The target is an acyl carrier protein from Micromonosporaceae, with the sequence: MPQETSAARLRALAAEVFEVQPEEVTDRASFYEDLGVDSLQKVELVVRIERQLGVKLTDDEAAGMRDIGDAFAVLRSRGLSVGP

The starting antibody Fv is: VH: QVQLVESGGGVVRPGRSLRLSCAASGFTFSSYDMNWVRQAPGKGLEWVAYINSNSLVIYYRDSVKGRFTISRDDSKNTLYLQMNSLRTEDTAVYYCARESPIRFRGVRTADVMDVWGLGTTVTVSS VL: DIVMTQSPLSLSVTPGEPASISCRSSQSLLRVNGINYLDWYLQKPGHSPQLLIYLASNRASGVPDRFSGSGSGTEYTLKISRVEAEDVGVYYCMQNWIIRLTFGQGTKLEIK

Predicted complex (target, then binder):
Amino acid sequence: MPQETSAARLRALAAEVFEVQPEEVTDRASFYEDLGVDSLQKVELVVRIERQLGVKLTDDEAAGMRDIGDAFAVLRSRGLSVGP
Amino acid sequence: QVQLVESGGGVVRPGRSLRLSCAASGFTFSSYDMNWVRQAPGKGLEWVAYINSNSLVIYYRDSVKGRFTISRDDSKNTLYLQMNSLRTEDTAVYYCARESPIRFRGVRTADVMDVWGLGTTVTVSS
Amino acid sequence: DIVMTQSPLSLSVTPGEPASISCRSSQSLLRVNGINYLDWYLQKPGHSPQLLIYLASNRASGVPDRFSGSGSGTEYTLKISRVEAEDVGVYYCMQNWIIRLTFGQGTKLEIK
Repeated sequence: MPQETSAARLRALAAEVFEVQPEEVTDRASFYEDLGVDSLQKVELVVRIERQLGVKLTDDEAAGMRDIGDAFAVLRSRGLSVGP
Repeated sequence: QVQLVESGGGVVRPGRSLRLSCAASGFTFSSYDMNWVRQAPGKGLEWVAYINSNSLVIYYRDSVKGRFTISRDDSKNTLYLQMNSLRTEDTAVYYCARESPIRFRGVRTADVMDVWGLGTTVTVSS
Repeated sequence: DIVMTQSPLSLSVTPGEPASISCRSSQSLLRVNGINYLDWYLQKPGHSPQLLIYLASNRASGVPDRFSGSGSGTEYTLKISRVEAEDVGVYYCMQNWIIRLTFGQGTKLEIK
């Protein structure tokens, strides 16, 4: 049975990790340029996603994740259900 | 003093139900993720279930999924494990454990089970 | 699930001598942050498990410096430089890479 999550939960997780408001984490808000995220915070988000959803992202997937929209796309490509 | 105390264990026949409780004291219970871990007699440790601090992230080991339900009542500082359709292979000592964040330079790097309860014994036999 | 394999499963040591316990994982526990997600627990006879080492090499609060952890990727080692009587019990490695935690089989340490 595929793992399930929601865009709202993933935005809340990202907002917690990045120490920003969930409303700031729009699909195309760049982690580095728009949200001021550093590489350690991005790694923390990747670790939290992997640990919670039981997925292992490749180095390329993790490195290429520039906004939360990229995260949704990667999870969906792995067969996870990402709802609203 | 930080403490976790399990209760609700007992001897039951297969197919019956039990509800375990884990009473927390000495820390802000609502801030911590929690696990249940069990140990069959003479055997090793086996993770059972996880619940995060806001109850939105819940996981079970496959062998208990659909039969066991982890929950928490933060107003009572209590973690629960509802165990339905019990089987003989569920016989074990059940521990609750608190996950504490490990931060490196402000970044939450990991969570570790640093506080464990005393355990409560569940025996499922005919 | 990530399978954790310990060796030896039983160890009998003369007091004052060193002990070494190995743990192998079915996949790498190293993340890109350079951290290995492997913890060690000790369960003394009649007691609950207690955290001993976290993230491969960090001693938990109150753990004597005769305990050390090392390793990376898929292979990890717990060492006790001079075994004392209070060190008897069962040692478990555990992967902390995903929430669905898995333990090794345990290594029982006894005094000769």

All structures here are predicted, and every effect on binding is computed from them rather than measured.

The first mutant carries VL Y37F in CDR-L1, with residues numbered sequentially along each chain. The starting Fv cannot be placed reliably on the target, so VL Tyr37 has no contacts we can assign. Removing its hydroxyl is predicted to be deleterious. The placement is still uncertain and offers no structural explanation, and the starting design remains the parent for the next mutation.

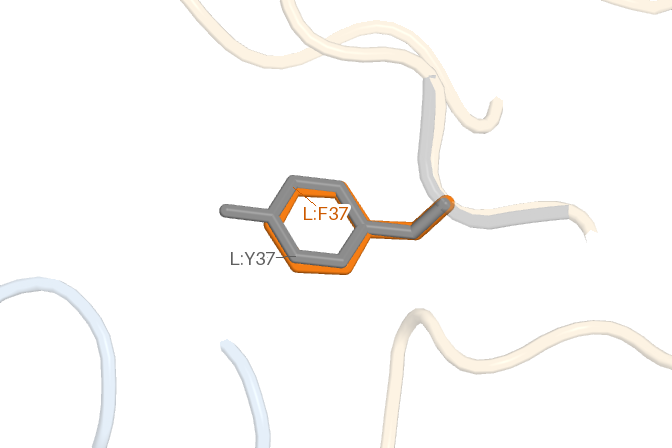
VL Y37F, with the parent laid onto the mutant's pose, the old side chain gray and the new one orange; target residues, otherwise blue, are too distant to draw. Here and below, any dashes link polar atoms that lie close in one sampled model; the text counts only contacts that most of the models share.

VH V57F puts an aromatic ring into CDR-H2, replacing a valine whose contacts are likewise unknown. This is predicted to be strongly beneficial. The Fv now adopts a well-defined pose, with VH Phe57 lying against Arg9, Leu13 and Gln52 on the target's helices. The ring probably spans a patch formed by the leucine and the aliphatic parts of its neighbours, which valine is too short to cover. This mutant becomes the parent.

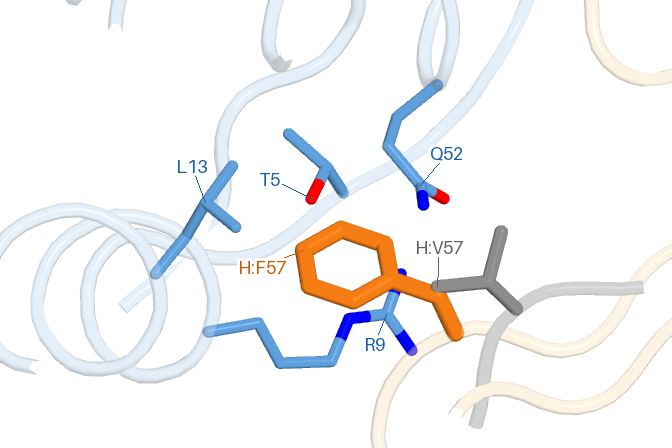
VH V57F, with target Thr5, Arg9, Leu13 and Gln52.

In CDR-L3, VL W97D exchanges a tryptophan resting on target Val55 and Lys56 for a small acid. The exchange is predicted to be neutral and is not kept. VL Asp97 forms a salt bridge with target Lys56, which may compensate for the lost ring. Other contacts shift as well: VL Ser28 gains a backbone hydrogen bond to that lysine, while VH Arg108 loses its salt bridge to target Glu16.

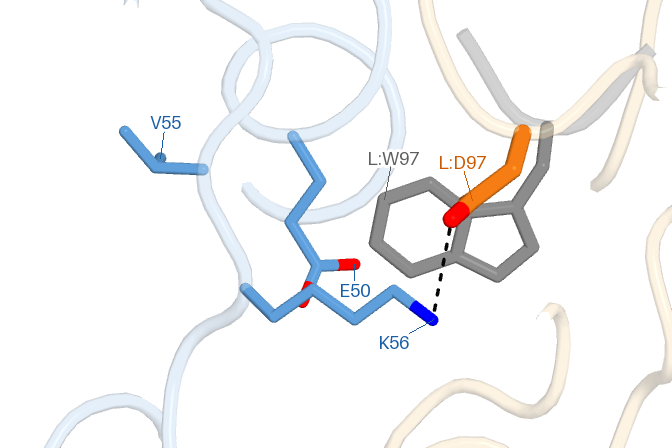
VL W97D, with target Glu50, Val55 and Lys56.

VL W97M replaces the same tryptophan, over target Val55 and Lys56, with a flexible hydrophobic side chain. Methionine is predicted to be harmful here. It only grazes target Arg51, offering neither the tryptophan's packing nor the aspartate's charge pair. The position seems to need some way of engaging target Lys56, and the parent keeps its tryptophan.

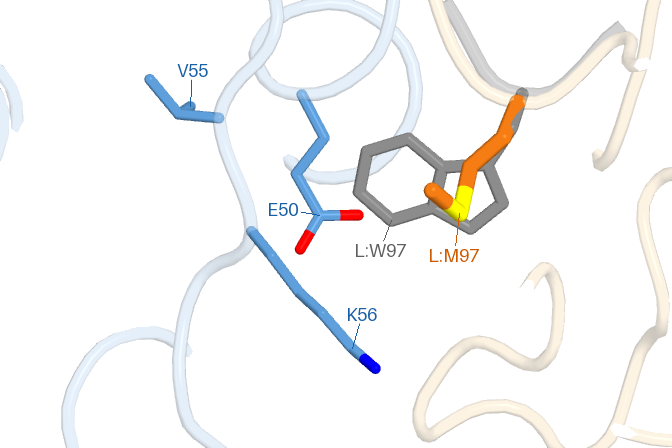
VL W97M, with target Glu50, Val55 and Lys56.

VH Glu99, in CDR-H3, makes a salt bridge with target Arg51, and VH E99W substitutes a bulky, uncharged ring. The mutation is predicted to be severely deleterious. The complex no longer has a reliable pose, so no new contacts can be read from it. Loss of the charge pair is a likely cause, though crowding by the indole could also contribute.

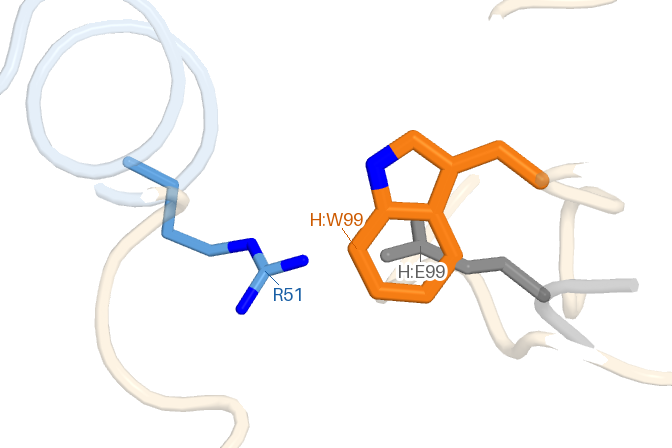
VH E99W beside target Arg51.

Next comes VL I98T, at a CDR-L3 isoleucine that sits against Gly54 in a target loop. The smaller, more polar residue is predicted to be harmful. VL Thr98 hydrogen-bonds to the backbone of target Arg51, and the backbone of VL Asn96 gains a bond to the same residue. These apparently do not make up for the close nonpolar fit that isoleucine achieves over a glycine.

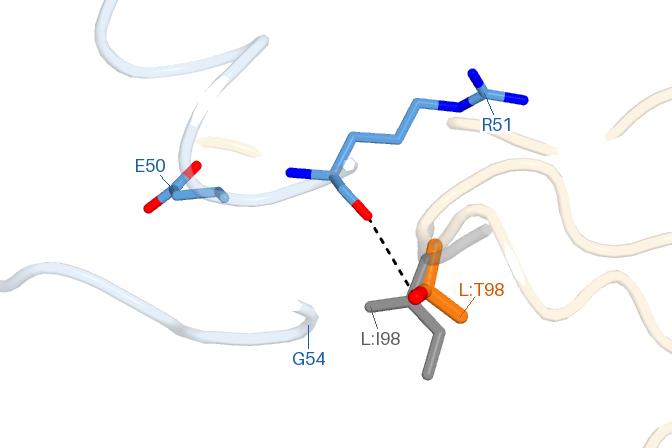
VL I98T, with target Glu50, Arg51 and Gly54.

VL R31Y alters a CDR-L1 arginine that lies along target Val47 and Glu50 and forms a salt bridge with the latter. Tyrosine is predicted to be very harmful. It hydrogen-bonds to target Glu50 and contacts both that residue and Lys56, but the charge pair is gone, as is a main-chain hydrogen bond between VL Ile99 and target Arg51. The arginine may both complement the acid and help keep CDR-L3 seated.

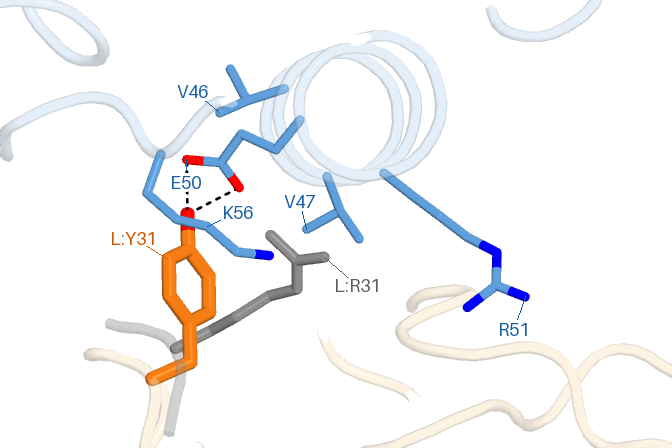
VL R31Y among target Val46, Val47, Glu50, Arg51 and Lys56.

VH T109P places a proline in CDR-H3, where threonine makes only glancing contact with target Val47. The change is predicted to be deleterious. Proline touches that valine just as lightly, but packing is lost between VH Arg108 and target Glu44, and between VL Trp97 and target Val55. The cost is probably indirect, with proline's restricted backbone altering how the loop and its neighbours meet the target.

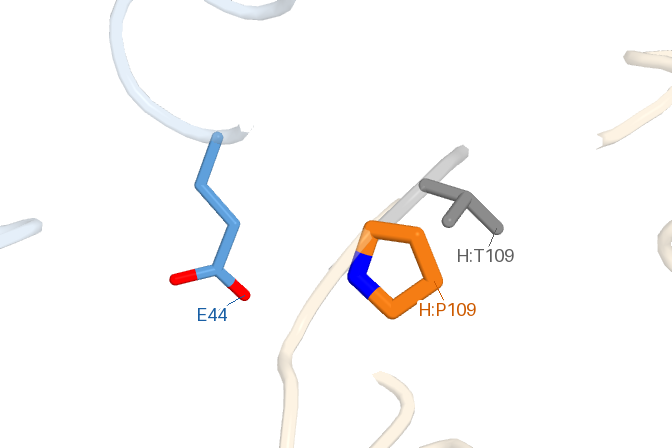
VH T109P near target Glu44.

In the same loop, VH Val107 nestles against target Leu40 and Glu44, and VH V107K makes it long and positively charged. This mutation is predicted to be strongly deleterious. The lysine lies against target Gln41 without forming a salt bridge to Glu44, and VH Arg108 loses its packing on that glutamate. A compact nonpolar residue seems to suit this spot, despite the acid nearby.

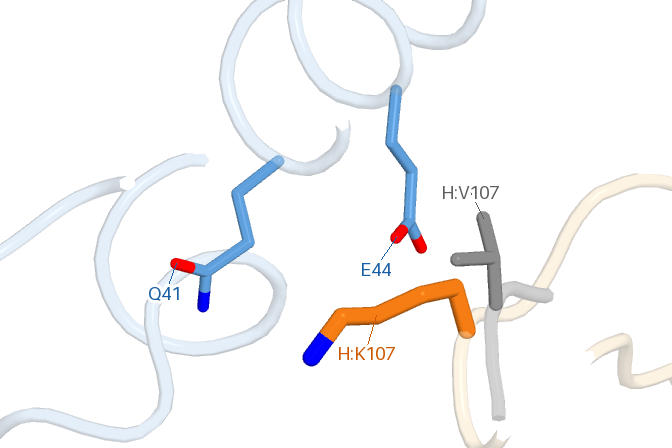
VH V107K, with the parent laid onto the mutant's pose and target Gln41 and Glu44 drawn.

VH R108Y removes an arginine that pairs with target Glu16 and leans on Glu44 and Arg48, close to the latter's positive charge. The substitution is predicted to be harmless, though without any advantage, so the parent stands. VH Tyr108 spreads over target Glu44, Val47 and Arg48. Added packing and relief of charge repulsion plausibly balance the lost salt bridge.

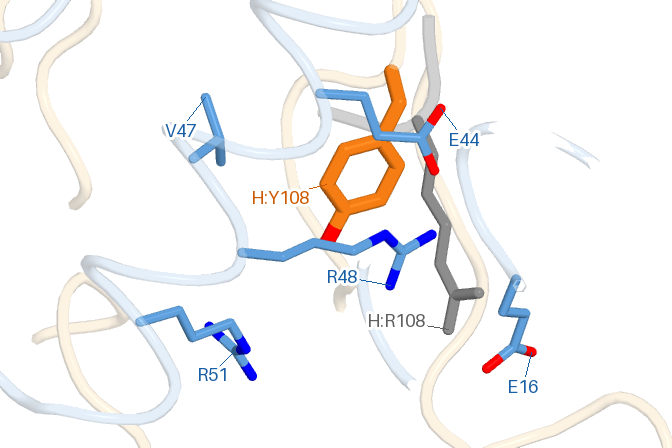
VH R108Y, with target Glu16, Glu44, Val47, Arg48 and Arg51.

VH T109L returns to the threonine that just brushes target Val47. Leucine is predicted to be helpful. It reaches target Val43, Glu44 and Val47, although each contact is light. It probably covers more of this partly nonpolar helical face than threonine does, without the backbone constraint of proline. The mutation joins VH V57F in the parent.

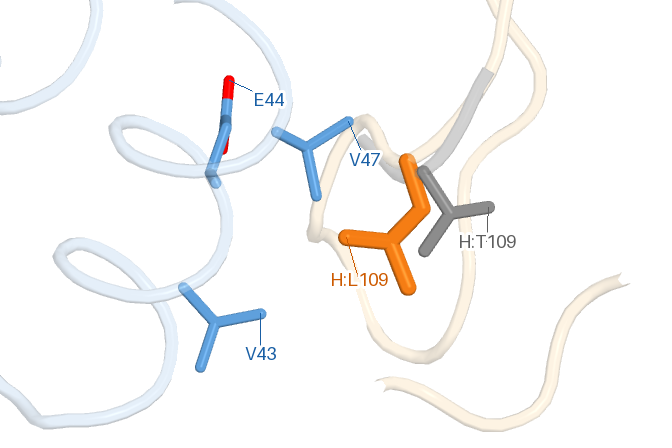
VH T109L facing target Val43, Glu44 and Val47.

Back in CDR-H2, VH Y59R replaces a tyrosine that hydrogen-bonds to the backbone of target Gln52. Arginine is predicted to be deleterious and is not carried forward. It bonds instead to target Gln3 and the backbone of Leu53, and further contacts appear elsewhere, including VH Phe57 against target Leu53. The contacts do not readily explain the result, although fixing a flexible arginine in place may cost more than holding a tyrosine.

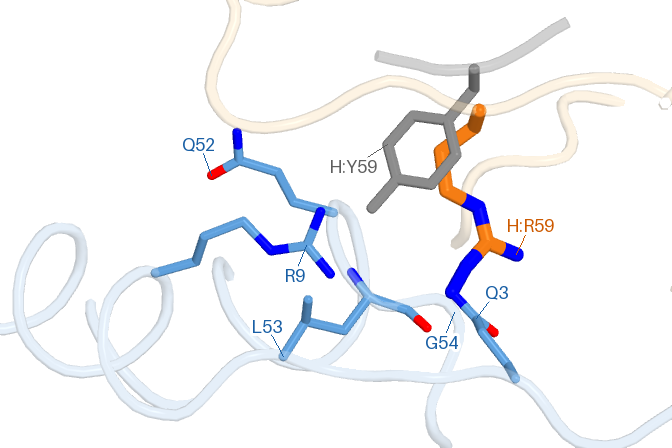
VH Y59R, with target Gln3, Arg9, Gln52, Leu53 and Gly54.

VL N33F changes a CDR-L1 asparagine that scarcely reaches target Val47. The mutation is predicted to be beneficial. VL Phe33 settles onto target Leu40 and Val43, VL Val32 now meets Val43 too, and VL Arg31 gains a hydrogen bond to the backbone of target Leu57. Covering this hydrophobic patch appears to outweigh the accompanying loss of the salt bridge between VH Arg108 and target Glu16. This mutant is the new parent.

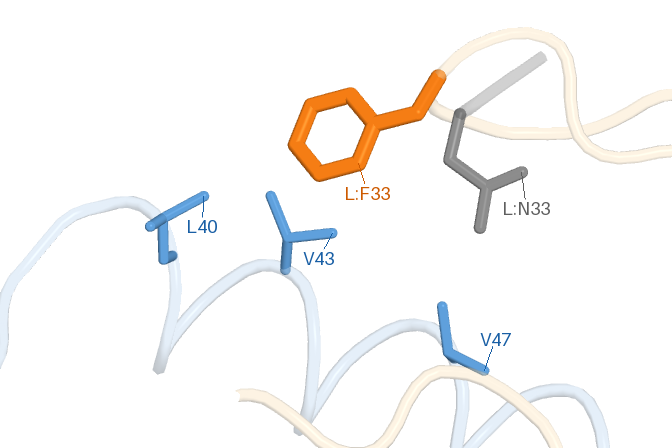
VL N33F, with target Leu40, Val43 and Val47.

VL Asn96, in CDR-L3, hydrogen-bonds to target Arg51 through both its side chain and its backbone, and VL N96G removes the side chain. That is predicted to be neutral, and the parent is unchanged. Glycine retains the backbone bond, while VH Leu109 packs more closely on target Glu44. The asparagine's side-chain bond therefore seems dispensable.

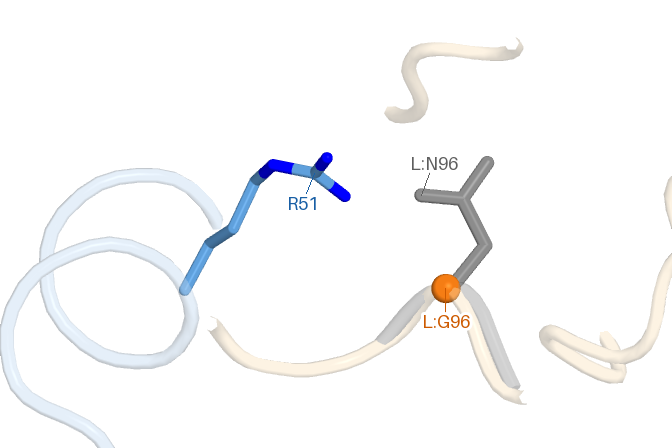
VL N96G beside target Arg51.

VH F57S puts a small polar residue in place of the ring that covers target Arg9, Leu13 and Gln52. Serine is predicted to be severely harmful. It keeps only a faint contact with target Gln52; VH Tyr50 also loses its hydrogen bond and packing there, and VH Leu56 no longer rests on target Arg9. With valine and serine both faring poorly, the ring likely anchors the surrounding CDR-H2 contacts.

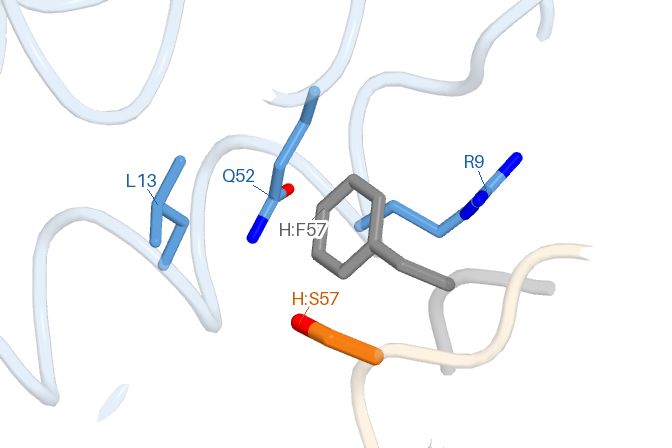
VH F57S, with target Arg9, Leu13 and Gln52.

The best design of the series combines VH V57F, VH T109L and VL N33F. It has a confidently modelled interface, and together its mutations are predicted to be strongly beneficial relative to the start.

Its sequence is: VH: QVQLVESGGGVVRPGRSLRLSCAASGFTFSSYDMNWVRQAPGKGLEWVAYINSNSLFIYYRDSVKGRFTISRDDSKNTLYLQMNSLRTEDTAVYYCARESPIRFRGVRLADVMDVWGLGTTVTVSS VL: DIVMTQSPLSLSVTPGEPASISCRSSQSLLRVFGINYLDWYLQKPGHSPQLLIYLASNRASGVPDRFSGSGSGTEYTLKISRVEAEDVGVYYCMQNWIIRLTFGQGTKLEIK

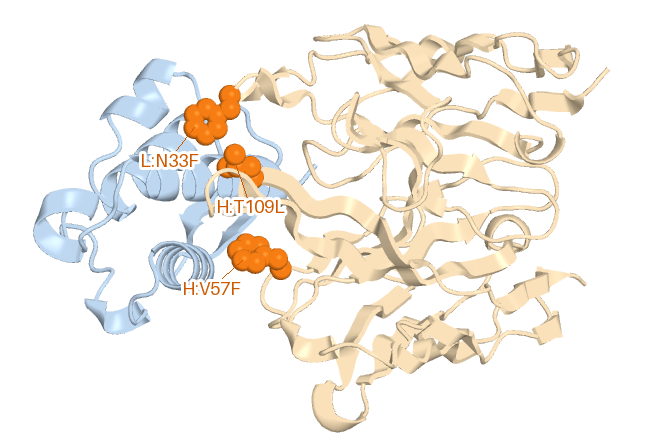
The whole final complex, with the target pale blue, the Fv pale orange and the side chains that differ from the start as orange spheres.

Against this target, the predictions favor nonpolar cover for two helical patches. The patch at target Arg9, Leu13 and Gln52 calls for an aromatic ring at VH 57, supported by tyrosines at VH 50 and VH 59 that hydrogen-bond to the glutamine. The face running from target Leu40 to Val47 is best served by phenylalanine at VL 33, a compact valine at VH 107 and leucine at VH 109.

They also favor matched charges, with an acid at VH 99 for target Arg51 and an arginine at VL 31 for target Glu50. Along the adjoining target loop, isoleucine at VL 98 suits Gly54, and either tryptophan or aspartate at VL 97 can engage Lys56. There is some freedom at VH 108, which accepts tyrosine, and at VL 96, which accepts glycine.

The models argue against replacing VH Glu99 or VL Arg31 with aromatics, putting small residues at VH 57, or introducing lysine at VH 107 or proline at VH 109. Methionine at VL 97 and, for unclear reasons, phenylalanine at VL 37 are also disfavored. So are threonine at VL 98 and arginine at VH 59, where new hydrogen bonds are not predicted to repay the contacts they replace.